The starting design is a 70-residue minibinder with two main helices, and the calculation finds no reliable way to seat it on its target, a putative bacterial pre-16S rRNA nuclease. All structures and binding effects described here are predicted rather than measured.

Target sequence: MSVETERTYLGIDYGSRRIGVAKSDPTGLIASALTTLEVRSWRQAIGRLRELIAEYAPRGVVVGYPLHASGEPSAKCEEVEHFIGKLSEVYDGPVYRMDERYSSEEAQQVIHAHGKKAGRDKKRIDRLAAVIILQRFLDERRQS

Starting binder sequence: MSPLEMLLRIDFKRLARLKRFMERRAREKRGRGESSAEEEAIVARIEQTMRDSFKEVLGDKPFDYSFLNQ

Structure prediction before any mutation:
Amino acid sequence: MSVETERTYLGIDYGSRRIGVAKSDPTGLIASALTTLEVRSWRQAIGRLRELIAEYAPRGVVVGYPLHASGEPSAKCEEVEHFIGKLSEVYDGPVYRMDERYSSEEAQQVIHAHGKKAGRDKKRIDRLAAVIILQRFLDERRQS
Amino acid sequence: MSPLEMLLRIDFKRLARLKRFMERRAREKRGRGESSAEEEAIVARIEQTMRDSFKEVLGDKPFDYSFLNQ
Repeated sequence: MSVETERTYLGIDYGSRRIGVAKSDPTGLIASALTTLEVRSWRQAIGRLRELIAEYAPRGVVVGYPLHASGEPSAKCEEVEHFIGKLSEVYDGPVYRMDERYSSEEAQQVIHAHGKKAGRDKKRIDRLAAVIILQRFLDERRQS
Repeated sequence: MSPLEMLLRIDFKRLARLKRFMERRAREKRGRGESSAEEEAIVARIEQTMRDSFKEVLGDKPFDYSFLNQ
């Protein structure tokens, strides 16, 4: 199909060692897992993401934003802000921060526990976290 | 149930709700004599996404899909 559906989004669950990535379908309704990037530096992370951005030409990139339940930034938010700053140097489309406070408590508990213990399941959990982040964003946009 | 399976069920409950919404919309359009092709295509895409996510996350492990009918 030569006509681009400019509703493809990428979703990001950022971490210093692993970055979960999801993408939407061209209609912008359905998030699915794409990959987990294993990285050693923010430079490597940005280089890998440039390749994905070139491949999928997303309308926007959605990044999970791990605020505390109180609404105050966590220490991880500072890392996410640095990452977003660097991403914006190589991607001139919109970058959205997706507040993670309202994700399911069960999802947060699973992500937290398995990020520490899971081995190969860590990467799968990272991808599912990115899917959850992106799907919430898509659901909110669909409701105007 | 494993934590990975728990997370998958959470993601799939959202997709199942969207699928049911689109199925209802398709039925309403058919009842008015209108095309439901767009809604049917979205339903098929949701089903494919679920199958692909199960394969990616669980591989060939058996999994009880009955929660999708709730």

Every substitution is in the binder, and each trial is built on, and compared with, the best design so far.

Q: What comes of tyrosine in place of Leu7 and alanine in place of Leu18, both in helix 1, with tyrosine in place of Glu56 in helix 2?

A: The variant ranks worse. Two aliphatic side chains are replaced and a negative charge is lost, but neither design sits reliably enough for contacts to explain the result.

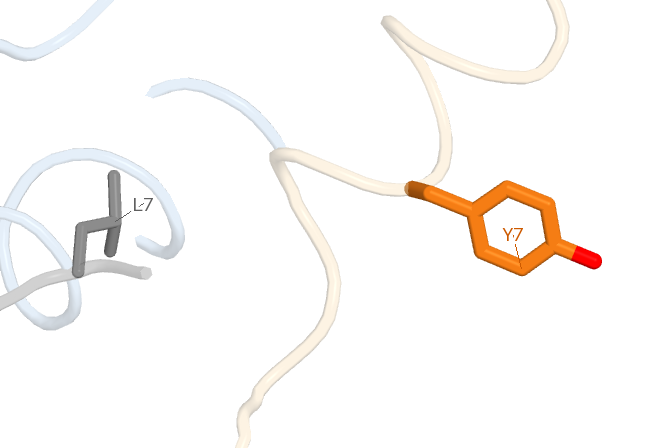
Tyrosine in place of Leu7, with the old binder overlaid on the new pose, shows the old side chain gray and the new orange, with no target residue (otherwise blue) close enough to draw. Dashes in these pictures mark polar contacts in a single prediction; the description keeps to bonds found in a majority of the models.

Q: How does helix 1 fare with tyrosine in place of Leu4, arginine in place of Leu8 and glutamate in place of Asp11?

A: This design scores below the start. Position 11 stays acidic while two leucines become larger and more polar, and the placement remains uncertain.

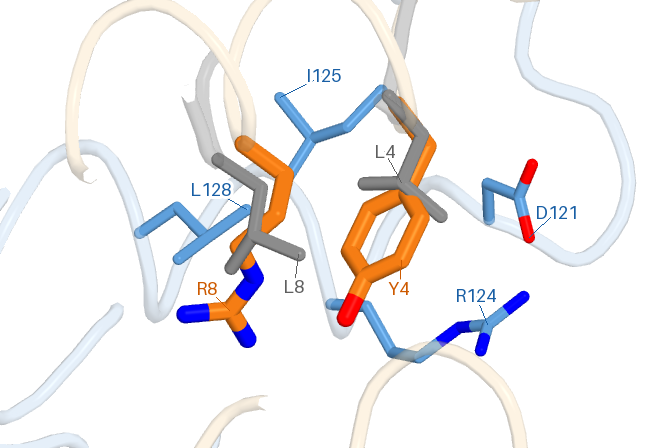
Tyr4 and Arg8 replace leucines, shown with target Asp121, Arg124, Ile125 and Leu128.

Q: What does isoleucine in place of Leu18 do alone?

A: It is disfavored by the calculation. Isoleucine branches nearer the backbone and generally suits helices less well, a possible cause that no dependable contacts confirm.

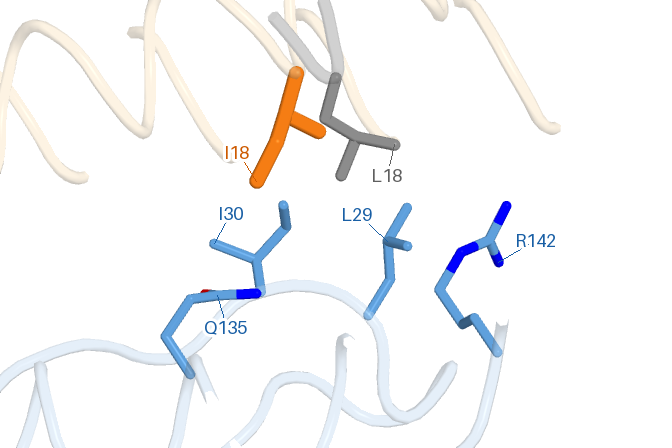
Isoleucine in place of Leu18 appears with target Leu29, Ile30, Gln135 and Arg142.

Q: What about glutamate in place of Leu8, tyrosine in place of Arg14 and histidine in place of Leu15?

A: The combination ranks worse. Helix 1 gives up two hydrophobic side chains and a positive charge, and their effects cannot be separated.

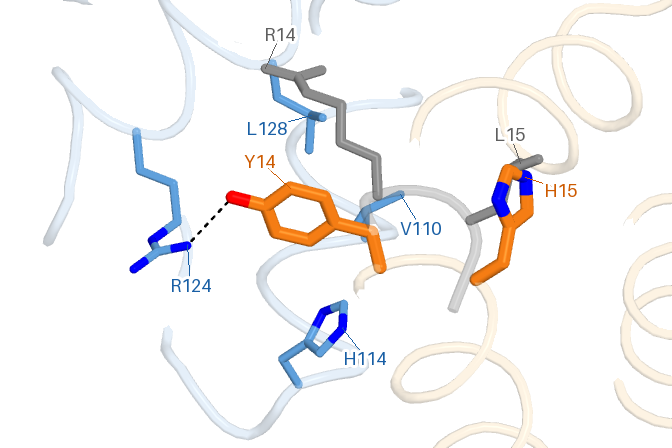
An overlay of the old binder on the new pose shows the Tyr14 and His15 substitutions with target Val110, His114, Arg124 and Leu128.

Q: What follows from methionine in place of Leu8, histidine in place of Ile10 and arginine in place of Glu56?

A: The result scores below the start. Position 10 becomes more polar and position 56 reverses charge, with no settled pose to show which matters.

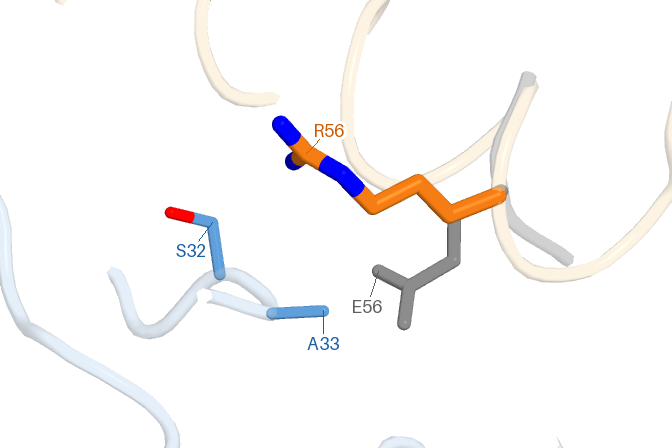
Arginine in place of Glu56 is overlaid on the new pose, with target Ser32 and Ala33.

Q: Does aspartate in place of Glu56 alter the ranking?

A: The design ranks about the same, and Glu56 stays. This helix 2 side chain shortens by one carbon and keeps its charge, while the binder's placement is still unresolved.

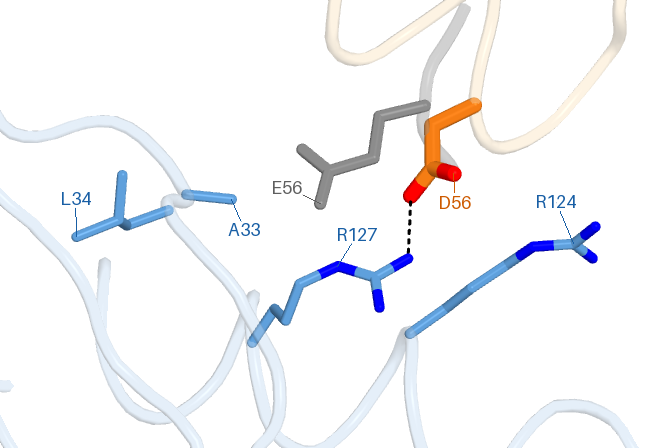
Aspartate in place of Glu56 appears with target Ala33, Leu34, Arg124 and Arg127.

Q: What happens with valine in place of both Leu4 and Leu15, and aspartate in place of Leu7?

A: The calculation disfavors the set. Each substitution trims hydrophobic surface and is less suited to a helix than leucine, which may contribute, though no trustworthy contacts are available.

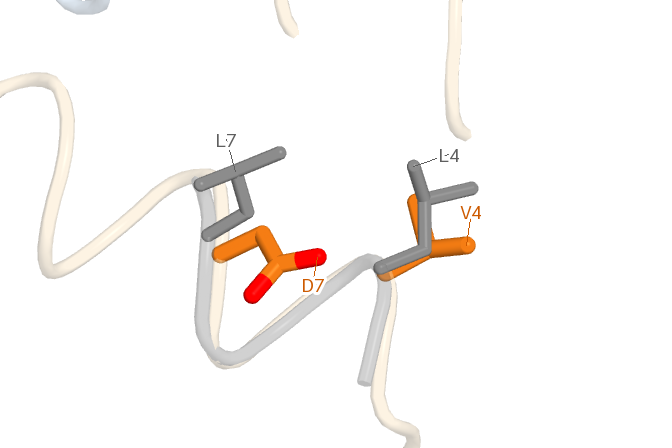
The Asp7 and Val4 substitutions are shown in overlay, with no target residue in drawing range.

Q: How do methionine in place of Leu8, phenylalanine in place of Met22 and isoleucine in place of Arg45 perform?

A: Together they rank worse. Two hydrophobic exchanges in helix 1 and a lost charge in helix 2 leave the interface undefined and the cause unknown.

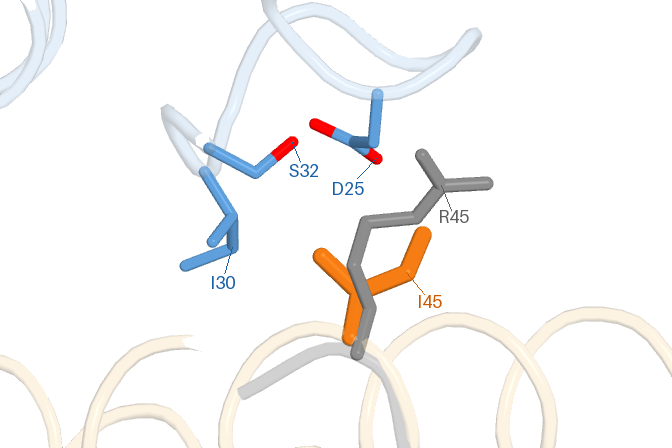
Isoleucine in place of Arg45 is shown in overlay with target Asp25, Ile30 and Ser32.

Q: What results from aspartate in place of Pro3, with glutamine in place of both Leu4 and Glu56?

A: The starting design scores above this variant. The beginning of helix 1 becomes more polar and helix 2 loses an acid, but neither change can be tied to a contact.

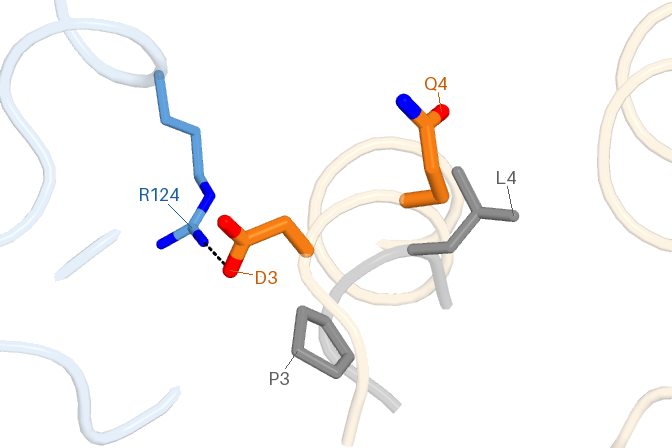
The Asp3 and Gln4 substitutions are shown in overlay with target Arg124.

Q: How about glutamate in place of Ile10, histidine in place of Arg45 and valine in place of Thr49?

A: This trial is disfavored. Helix 1 gains an acid while helix 2 loses a firm positive charge and a hydroxyl, and the pose is too doubtful to assign blame.

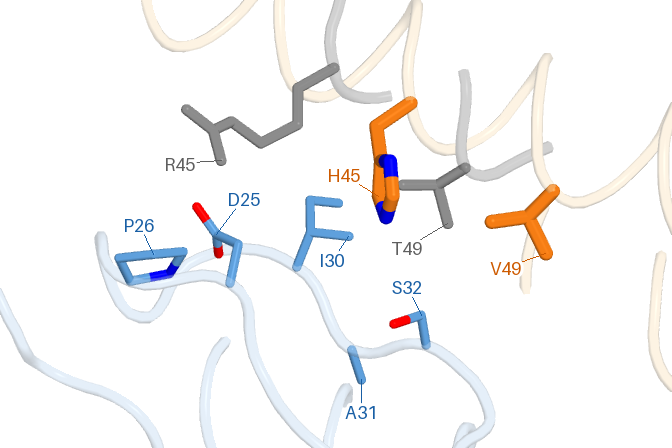
The His45 and Val49 substitutions appear with target Asp25, Pro26, Ile30, Ala31 and Ser32.

Q: What if helix 2 takes tyrosine in place of both Arg45 and Glu56, and asparagine in place of Ile46?

A: The design ranks worse. Two charged positions turn aromatic and a hydrophobic one turns polar, again without a clear interface to interpret.

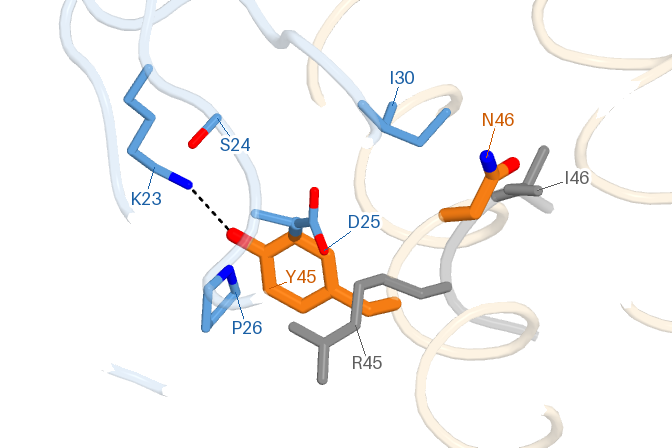
The Tyr45 and Asn46 substitutions appear with target Lys23, Ser24, Asp25, Pro26 and Ile30.

Q: Where does the design land with arginine in place of Leu8, isoleucine in place of Leu18 and glutamine in place of Glu56?

A: It scores below the start, which remains the best design so far. Ile18 is disfavored alone and may contribute here, but the uncertain pose adds no evidence.

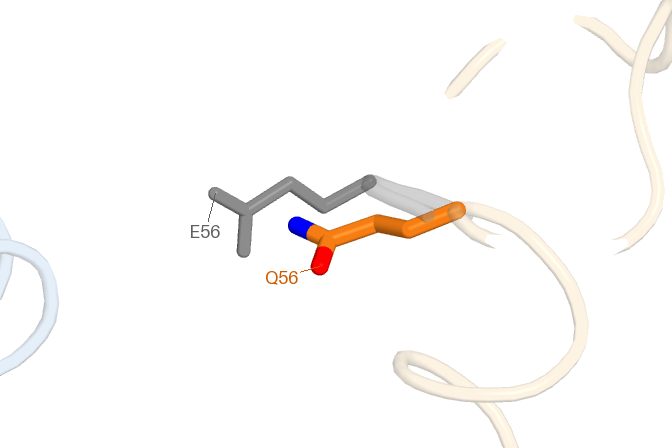
Glutamine in place of Glu56 is shown in overlay, with no target residue near enough to draw.

Q: What does serine in place of Asp11, in helix 1, do?

A: It ranks far better and becomes the best design so far. Where Asp11 has no assignable contacts, Ser11 grazes target Val131 and Ile132. So light a touch suggests that the gain comes mostly from removing a carboxylate, which is costly to pull out of water beside hydrophobic residues. The earlier trial with glutamate keeps that charge, so it fits this reading.

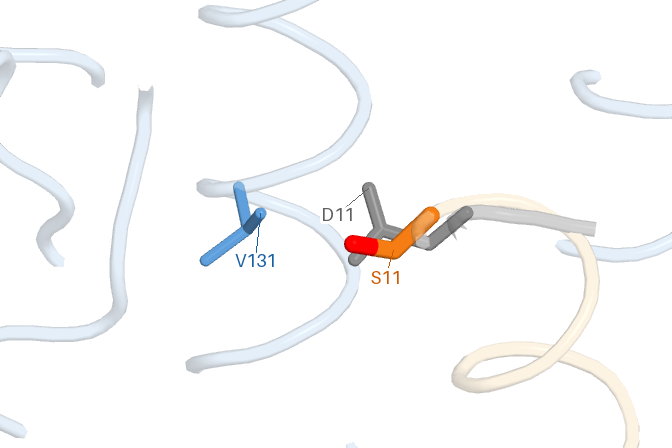
Serine in place of Asp11 appears with target Val131.

Q: What comes of isoleucine in place of Pro3, tyrosine in place of Ser11 and alanine in place of Gly31, all in helix 1?

A: The calculation favors the set, and all three carry forward. Pro3 rests against target Ala113, whereas Ile3 meets target Ile125, a natural hydrophobic pairing. Tyr11 reaches farther than serine, lying against target Ala31 and Val131 and hydrogen bonding to that alanine's backbone. The binder's own position 31 makes no lasting target contact before or after, though alanine may steady the helix. The new contacts plausibly help, but no substitution is tested separately.

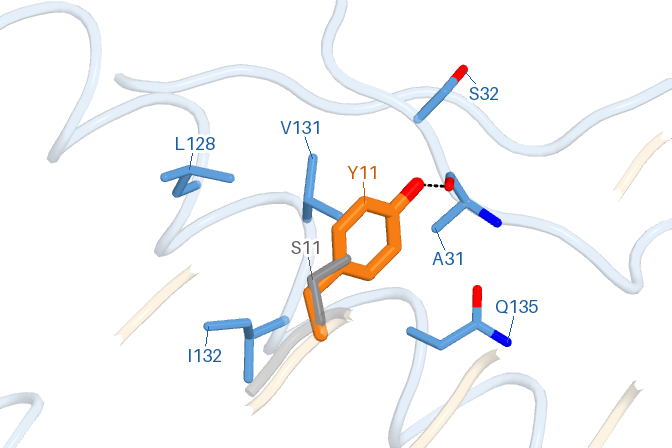
Tyrosine in place of Ser11 appears with target Ala31, Ser32, Leu128, Val131, Ile132 and Gln135.

Q: What follows from glutamate in place of Lys19 in helix 1, with aspartate in place of Glu39 and lysine in place of Phe54 in helix 2?

A: The variant scores above the best design so far and replaces it. None of these positions consistently touches the target in either design, so contacts do not explain the gain. An effect within the binder itself is possible.

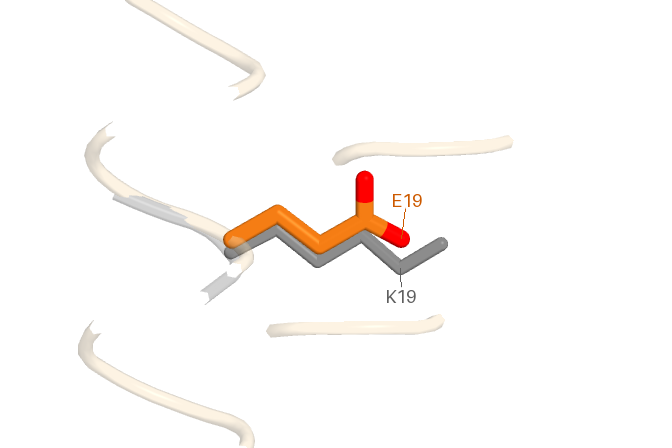
Glutamate in place of Lys19 is shown, with no target residue close enough to include.

Q: How does tyrosine in place of Leu7 fare alone on this design?

A: The two designs rank about level, so Leu7 is kept. From helix 1, leucine nestles among target Val110, Ala113, Ile125, Leu128 and Ile132. Tyrosine keeps the last three, loses the first two and adds target Ala129. Nearby, binder Ile10 trades target Gln109 for Tyr102, and binder Ile3 loses target Lys116. The larger ring seems to redistribute the packing without net benefit.

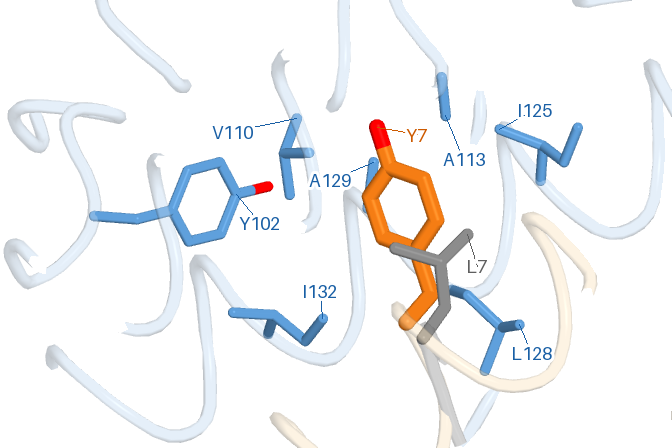
Tyrosine in place of Leu7 appears with target Tyr102, Val110, Ala113, Ile125, Leu128, Ala129 and Ile132.

The best design overall carries Ile3, Tyr11, Glu19, Ala31, Asp39 and Lys54. It ranks far better than the start, and its interface is predicted with confidence.

Final binder sequence: MSILEMLLRIYFKRLARLERFMERRAREKRARGESSAEDEAIVARIEQTMRDSKKEVLGDKPFDYSFLNQ

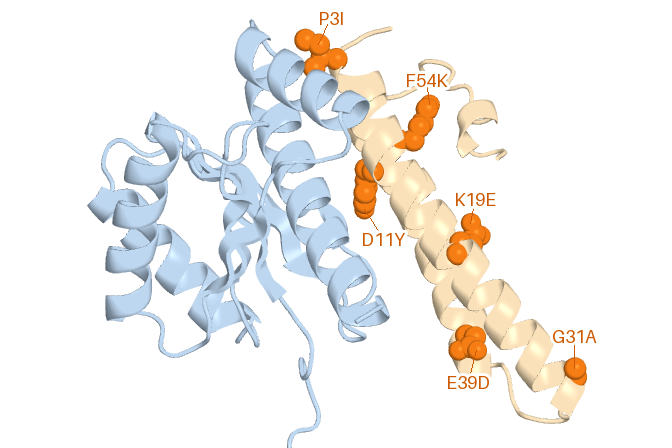
The whole final complex shows the target pale blue and the binder pale orange, with side chains that differ from the start as orange spheres.

The predictions favor a largely hydrophobic face on helix 1. Binder Ile3, Leu4, Leu7 and Ile10 cover the target's helical surface around Ala113, Ile125, Leu128 and Ile132. Position 11 gives the clearest lesson: an uncharged side chain is preferred beside target Val131, and tyrosine there offers both packing and a backbone hydrogen bond. Binder Leu18 and Ile42 meet Leu29 in a target loop, while binder Ile46 and Thr49 meet the neighboring Ile30.

Complementary charges border these patches, with modelled salt bridges from binder Arg14 to target Asp139, binder Arg45 to target Asp25, and binder Glu56 to target Arg127.

The calculations argue against an acid at position 11 and, in the starting design, isoleucine at 18. Tyrosine at 7 brings no predicted gain. Designs that make the hydrophobic contact positions polar or remove the bordering charges also rank worse, though that evidence comes only from combined substitutions in a binder with an unsettled pose.